# Side-chain replacements in a nanobody against a DUF1652 protein

The target is a DUF1652 domain-containing protein from Gammaproteobacteria.

Target sequence: MPKDLSAQEAAGIIESAFVPLRCVAEPWDNDYRIRFRIFDSNDKPMLRMDAVLRPTFQDAKSLEFLLNQVRGRVARKGIELAPWSLPSRPDPAAA

Starting nanobody: EVQLVESGGGVVQPGGSLRLSCVASRIIFDLHRMAWYRQTPGNQRDWLATIISPDIIFYADSVKGRFTVSRDNAKNTVYLQMNSLRPEDTALYYCRDQRSDYWGQGTLVTVSS

Here is the predicted structure of the unmutated complex.
């Protein structure tokens, strides 16, 4: 339904996808890229993606597909994540 | 520098309620992506809840339906409303800014008859 996601909206969506694990997502390269890191329950880095490109993150379906793939990688490490689907209103409070 | 100060802890009877507050310094750019944890002596900190936005909030199964997170951006404050408290909720409660490695000092909640 919404048009293109902004980098800030996409970053918030990314951070919501790996609860209860901590995830920090940040736009960079003039909002053309998002990098994010996921930390395990001991707060050690466990997975990072250095560049999610704008054609991917601006399209909600493409972003959801990517995040489900990354969630699968996390789950294969034996970590149980909260159930997640793409938020219907992906407007994060302040960025 | 980010500073987080929890308050509102105290002693309550089982079944009682408390509201904890987490006040952030004005240097915190925004209050999204905050989390609550608790810790008993000798154990790891247990995750309780994460707020990404006013509309995106997650809870641990152990507290779902009893605890509610909210926030007031005008006051730089995140709240944890705790209802139907049980003795096993006795712990030191912490808030955390998920974008940084900063924790508050904690506020003690004791639930005892």
């Amino acid at each position: 339904m919404p048009k293109d996601l902004s980098a800030q909206e996409a970053a918030g969506i990314i951070e919501s996808a790996f609860v209860p694990l901590r995830c920090v997502a940040e736009p960079w390269d003039n909002d053309y890229r998002i990098r994010f890191r996921i930390f395990d329950s001991n707060d050690k880095p466990m997975l990072r993606m250095d560049a999610v490109l704008r054609p991917t993150f601006q399209d909600a379906k493409s972003l959801e597909f990517l995040l489900n793939q990354v969630r699968g990688r996390v789950a294969r490490k034996g970590i149980e994540l909260a159930p997640w689907s793409l938020p219907s209103r992906p407007d994060p409070a302040a960025a | 520098e980010v500073q987080l100060v929890e308050s509102g802890g105290g002693v309550v009877q089982p079944g009682g309620s408390l509201r904890l507050s987490c006040v952030a310094s004005r240097i915190i750019f925004d209050l999204h992506r905050m989390a609550w944890y608790r810790q008993t002596p000798g154990n790891q900190r247990d995750w309780l809840a994460t707020i990404i936005s006013p509309d995106i909030i997650f809870y641990a199964d152990s507290v779902k339906g009893r605890f509610t997170v909210s926030r007031d951006n005008a006051k730089n404050t995140v709240y944890l409303q705790m209802n139907s408290l049980r003795p096993e909720d006795t712990a030191l409660y912490y808030c955390r800014d998920q974008r940084s490695d900063y924790w508050g000092q904690g506020t003690l909640v004791t639930v005892s008859s």

All structures and binding outcomes here are computed, not measured.

## The binder's three CDR loops

The first candidate is p.Arg33Ser + p.Asp101Asn, in CDR1 and CDR3. Predicted outcome: loss of affinity. Neither it nor the starting design can be placed reliably on the target, so contacts offer no explanation. The start remains the incumbent, the best design so far.

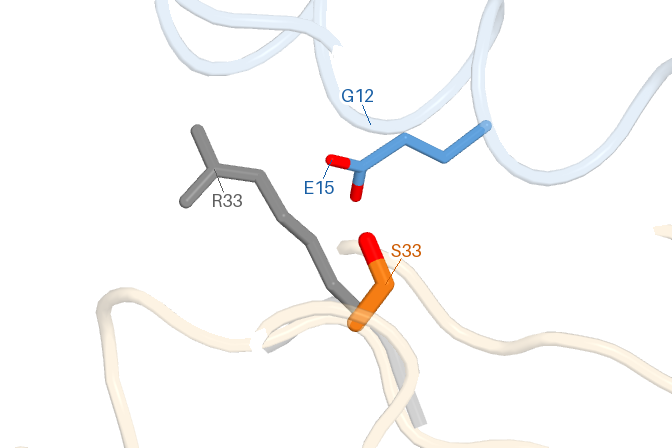
The p.Arg33Ser site near target Gly12 and Glu15, with the old binder overlaid on the new pose (old side chain gray, new orange, target blue). Only one of the repeated predictions is pictured each time, with dashes for its possible hydrogen bonds; the description keeps to bonds found in a majority of the models.

There is reason to expect that p.Ser53Trp + p.Pro54Glu, in CDR2, makes binding weaker. The pose is still uncertain, leaving the cause unknown.

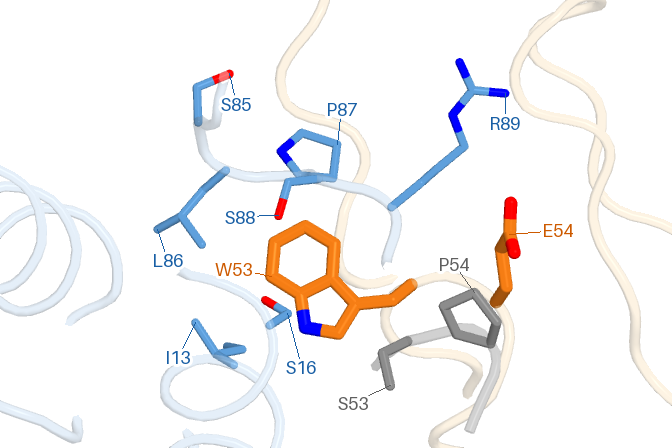
Overlay of p.Ser53Trp + p.Pro54Glu near target Ile13, Ser16 and Pro87.

Model output for p.Asp30Asn + p.Ile52Thr, in CDR1 and CDR2: essentially unaltered binding. No dependable pose emerges, and the incumbent stays.

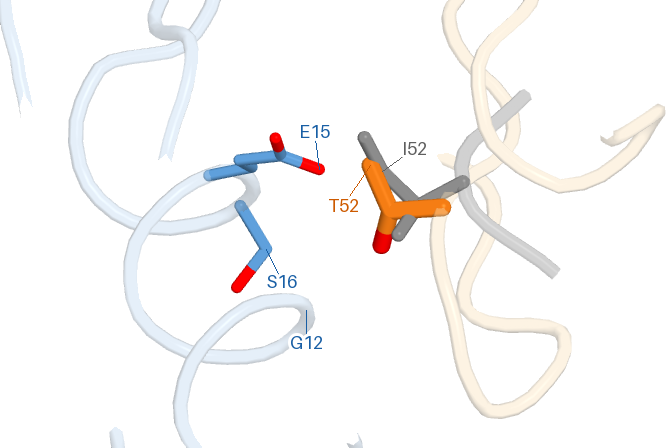
The p.Ile52Thr site with target Gly12, Glu15 and Ser16.

Predicted binding verdict for p.Ile52Thr + p.Ser53Tyr: greatly improved. A credible pose appears, with CDR2 against a target helix. Binder Thr52 rests on target Ser16, while binder Tyr53 hydrogen-bonds to target Glu9 and lies across Glu9, Gly12 and Ile13. Glycine leaves a helix surface open, which may suit a flat ring. Thr52 brought no gain alongside Asn30, so the tyrosine probably matters, though it may need the threonine. Both replacements carry forward.

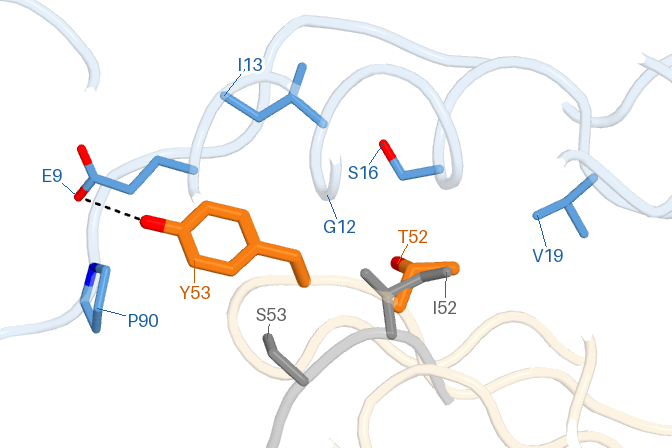
Overlay of p.Ile52Thr + p.Ser53Tyr near target Glu9, Gly12, Ile13 and Ser16.

## The target's helix and nearby charges

Next is p.Arg99Lys + p.Asp101Asn, in CDR3. Predicted outcome: a large loss of affinity. Binder Arg99 forms salt bridges with target Glu15 and Glu26 and contacts Val24 and the Ala25 backbone. Lysine, lacking arginine's broad charged group, keeps only Glu26. Binder Asn101 gives up a salt bridge to target Arg22 but turns a close like-charge pairing with Asp43 into a hydrogen bond. The pose moves, and the lost bridges may outweigh that relief.

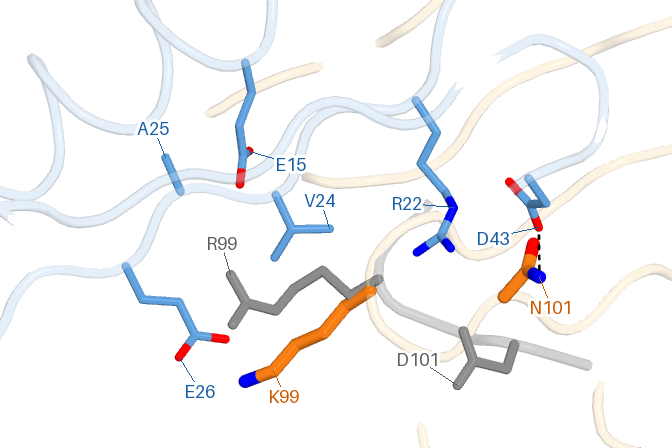
The p.Arg99Lys + p.Asp101Asn sites with target Glu15, Arg22, Glu26 and Asp43.

There is reason to expect that p.Thr52Lys + p.Tyr53Arg + p.Ile56Phe + p.Arg96Ser makes binding much weaker. No reliable pose remains. Long cationic side chains may fit the helix poorly, and serine cannot replace the salt bridge from binder Arg96 to target Asp43.

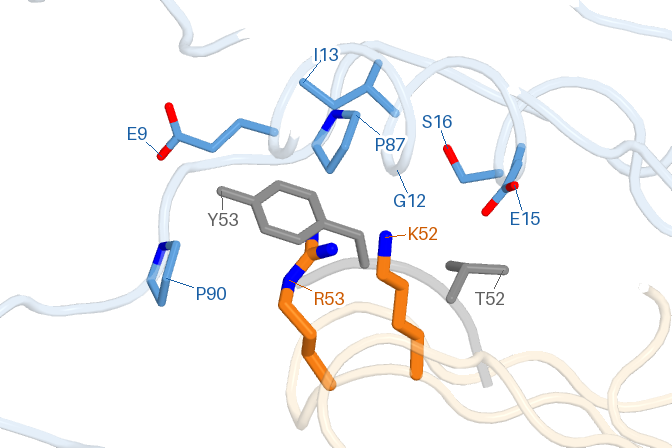
The p.Thr52Lys + p.Tyr53Arg sites, overlaid on the incumbent's pose near target Glu9, Gly12 and Ser16.

Model output for p.Arg33Ala + p.Phe58Ser + p.Gln98Asn + p.Asp101Asn: improved binding. Binder Ala33 surrenders a salt bridge to target Glu15. Binder Asn98 keeps glutamine's contacts with target Arg22 and adds hydrogen bonds to Glu15 and the Cys23 backbone. In CDR2, Ser58 retains target Val19 but loses Ala82, while binder Asn101 leaves both target Arg22 and the like-charged Asp43.

In the shifted pose, binder Thr52 hydrogen-bonds to the target's Gly12 backbone, and binder Tyr53 sits on target Gln8 and Glu9. Smaller side chains may permit better polar contacts, but none can be credited alone. This candidate becomes the incumbent.

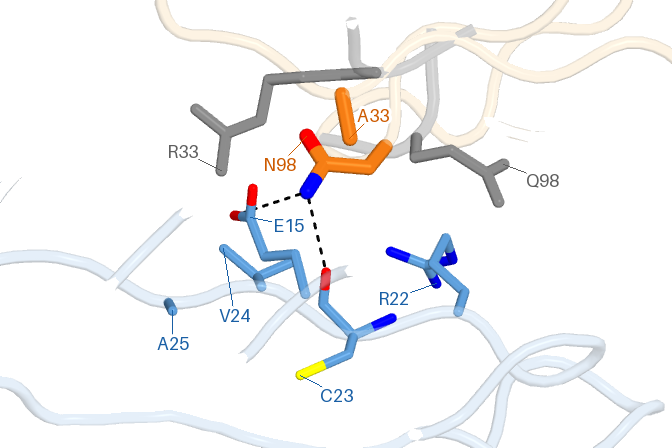
The p.Arg33Ala + p.Gln98Asn sites with target Glu15, Arg22 and Cys23.

Predicted binding verdict for p.Tyr53Lys + p.Arg96Lys: greatly worsened. The binder loses its ring against target Gln8 and Glu9 and its arginine against Arg22 and Asp43, and its placement becomes uncertain. Keeping a positive charge at position 96 does not rescue this pair.

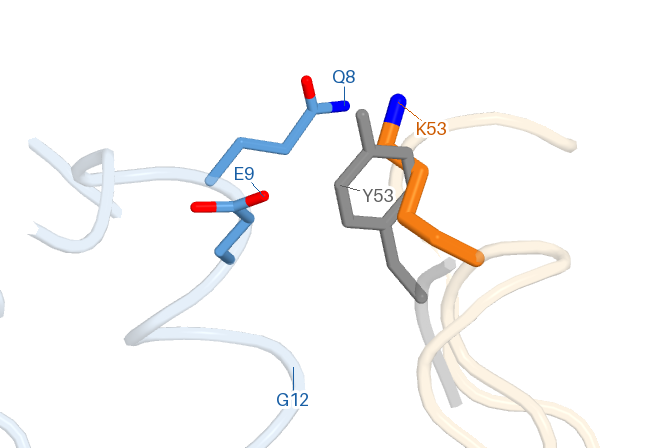
The p.Tyr53Lys site with target Gln8, Glu9 and Gly12.

For p.Thr52His + p.Tyr53Leu, the predicted outcome is a large loss of affinity. Binder His52 hydrogen-bonds to target Glu15 instead of the Gly12 backbone, and binder Asn98 loses its own bond to Glu15. Leucine only grazes target Gln8 and Gly12. The helix seems to prefer the small hydroxyl and aromatic ring together.

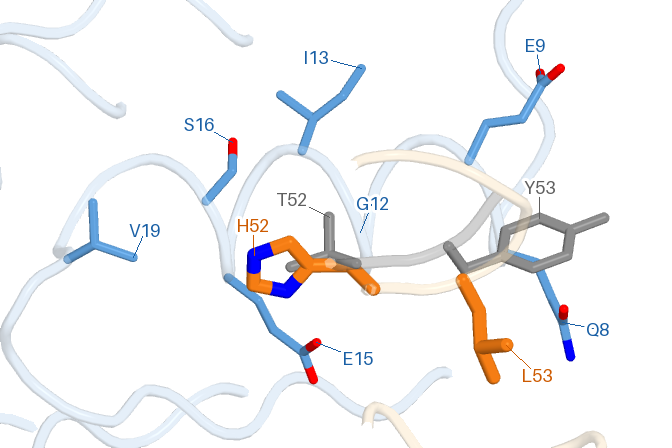
The p.Thr52His + p.Tyr53Leu sites with target Gln8, Gly12, Glu15 and Ser16.

There is reason to expect that p.Ile56Val + p.Asn98Gln makes binding much weaker. Binder Val56 keeps target Pro87 but trades hydrophobic Ile13 for Ser16. The binder's longer Gln98 misses the hydrogen bond to target Glu15. Either change could be costly, even though binder Asn101 gains contacts with target Arg22 and Asp43.

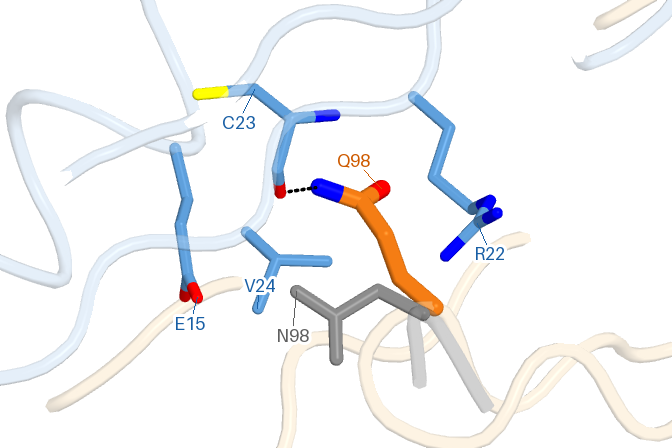
The p.Asn98Gln site with target Glu15, Arg22 and Cys23.

Model output for p.Ala33Asp + p.Thr52Val: severely impaired binding. Without a trustworthy pose, explanations are tentative. Aspartate would bring negative charge near target Glu15, and valine, though shaped like threonine, has no hydroxyl to offer the target's Gly12 backbone.

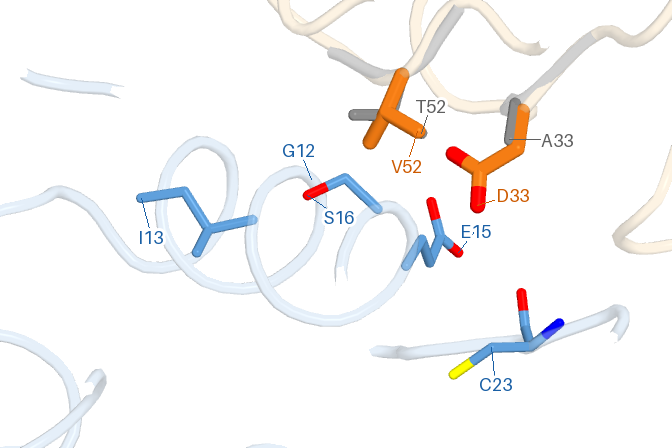
The p.Ala33Asp + p.Thr52Val sites, overlaid on the incumbent's pose near target Gly12 and Glu15.

Predicted binding verdict for p.Leu31Arg + p.Tyr53Arg + p.Ile56Leu + p.Arg96Asn: greatly worsened. The binder shifts, and its Arg53 gains hydrogen bonds and a salt bridge to target Glu15. However, its Arg31 only brushes target Gln8, its Leu56 loses firm packing against target Ile13 and Pro87, and its Asn96 forfeits the bridge to target Asp43. The new polar contacts apparently cannot compensate.

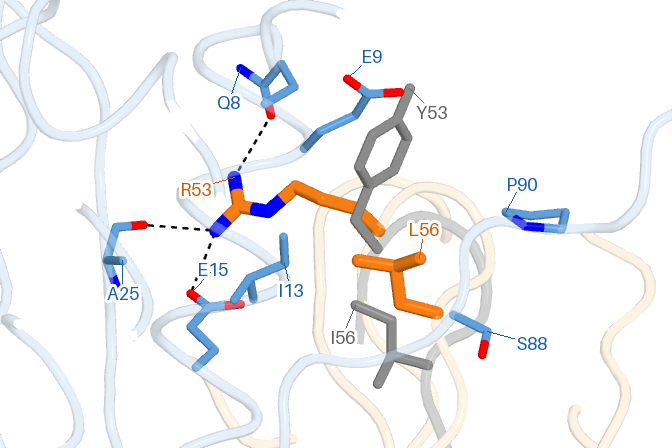
The p.Tyr53Arg + p.Ile56Leu sites with target Gln8, Ile13, Glu15 and Ala25.

## The target's strand edge and its surroundings

For p.Ala33Asn + p.Ser100Asn, the predicted outcome is a gain of affinity. Where alanine hardly reaches target Glu15, binder Asn33 lies against it and hydrogen-bonds to both it and the target's Cys23 backbone. Binder Asn101 engages target Arg22 and Asp43, although some contacts lapse, including the bond from binder Asn98 to target Glu15. Binder position 100 has no lasting contact before or after, so Asn33 is the likelier contributor, though it is not tested alone. Both replacements join the incumbent.

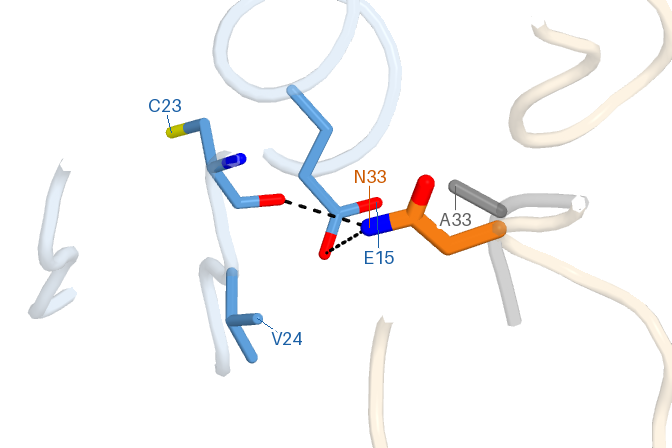
The p.Ala33Asn site with target Glu15, Cys23 and Val24.

There is reason to expect that p.Asn98Asp + p.Arg99Leu makes binding much weaker. In the incumbent, Asn98 holds target Arg22, while Arg99 only skims target Arg22 and Val24. The candidate has no settled pose. Both replacements make CDR3 more negative, perhaps unfavorably near the target's acidic residues.

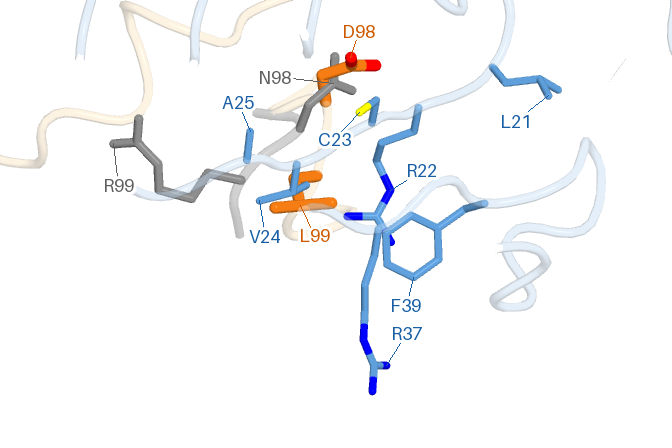
The p.Asn98Asp + p.Arg99Leu sites, overlaid on the incumbent's pose near target Arg22, Cys23 and Val24.

Model output for p.Thr52Ser + p.Ile56Leu + p.Arg99Lys + p.Asn101Pro: severely impaired binding. Binder Leu56 preserves isoleucine's contacts, and Lys99 gains a salt bridge to target Glu15. But the pose shifts and hydrogen bonds disappear: binder position 52 loses the target's Gly12 backbone, position 101 loses target Asp43, and binder Asn33 loses target Glu15 and Cys23. That network is plausibly worth more than the new bridge.

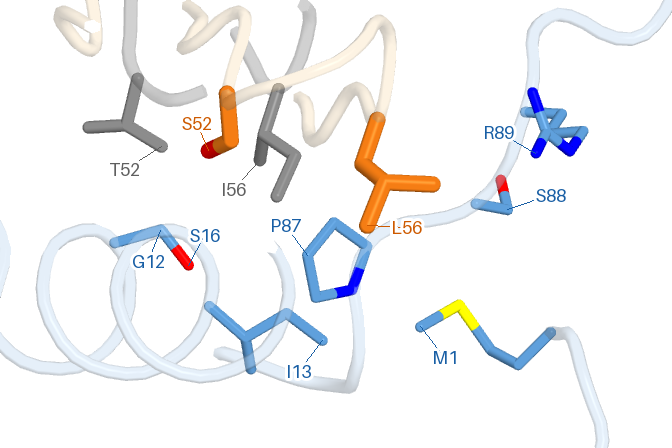
The p.Thr52Ser + p.Ile56Leu sites with target Gly12, Ile13 and Pro87.

Predicted binding verdict for p.Thr50Gly + p.Arg96Glu: greatly worsened. Glycine removes the CDR2 side chain that meets target Val19. Glutamate might relieve repulsion from target Arg22, but would face Asp43 with a like charge in place of a salt bridge. The pose is too uncertain to confirm either effect.

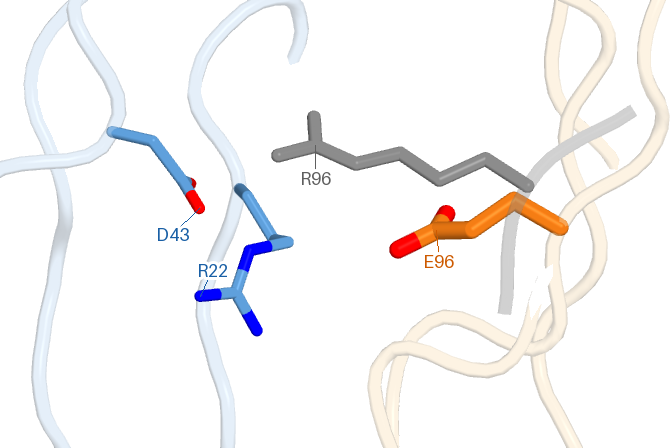
The p.Arg96Glu site with target Arg22 and Asp43.

## The interface as a whole

The best design carries p.Arg33Asn + p.Ile52Thr + p.Ser53Tyr + p.Phe58Ser + p.Gln98Asn + p.Ser100Asn + p.Asp101Asn. It has a confidently modelled interface and is predicted to bind far better than the start.

Final sequence: EVQLVESGGGVVQPGGSLRLSCVASRIIFDLHNMAWYRQTPGNQRDWLATITYPDIISYADSVKGRFTVSRDNAKNTVYLQMNSLRPEDTALYYCRDNRNNYWGQGTLVTVSS

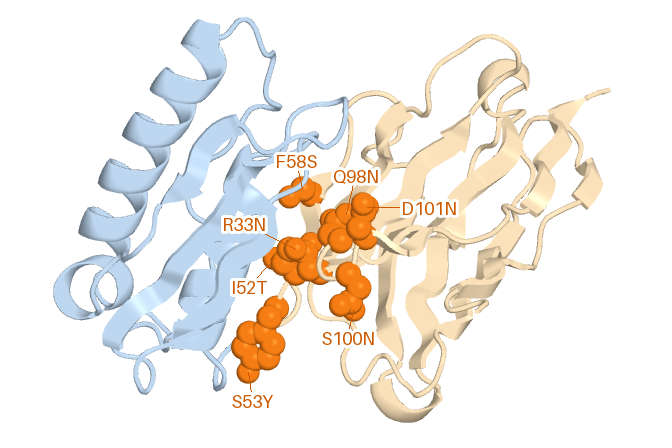
The final complex, with the target pale blue, the binder pale orange and side chains that differ from the start as orange spheres.

Along the target helix, the predictions favor a small hydroxyl-bearing Thr52 against target Gly12, an aromatic Tyr53 against target Gln8 and Glu9, and a hydrophobic Ile56 against target Ile13 and Pro87. Binder His32 hydrogen-bonds to target Gln8, while binder Trp47, Thr50 and Ser58 cover target Val19.

Around the strand, they favor short neutral amides in the binder: Asn33 for target Glu15 and Cys23, Asn98 for target Arg22, and Asn101 for target Arg22 and Asp43. Binder Arg96 supplies the positive partner for Asp43.

They disfavor combinations that put acids at binder positions 33, 96 or 98, or that replace Thr52, Tyr53, Ile56, Arg96 or Arg99, even when a new salt bridge forms. Because every candidate changes several residues, these preferences at single positions remain inferences.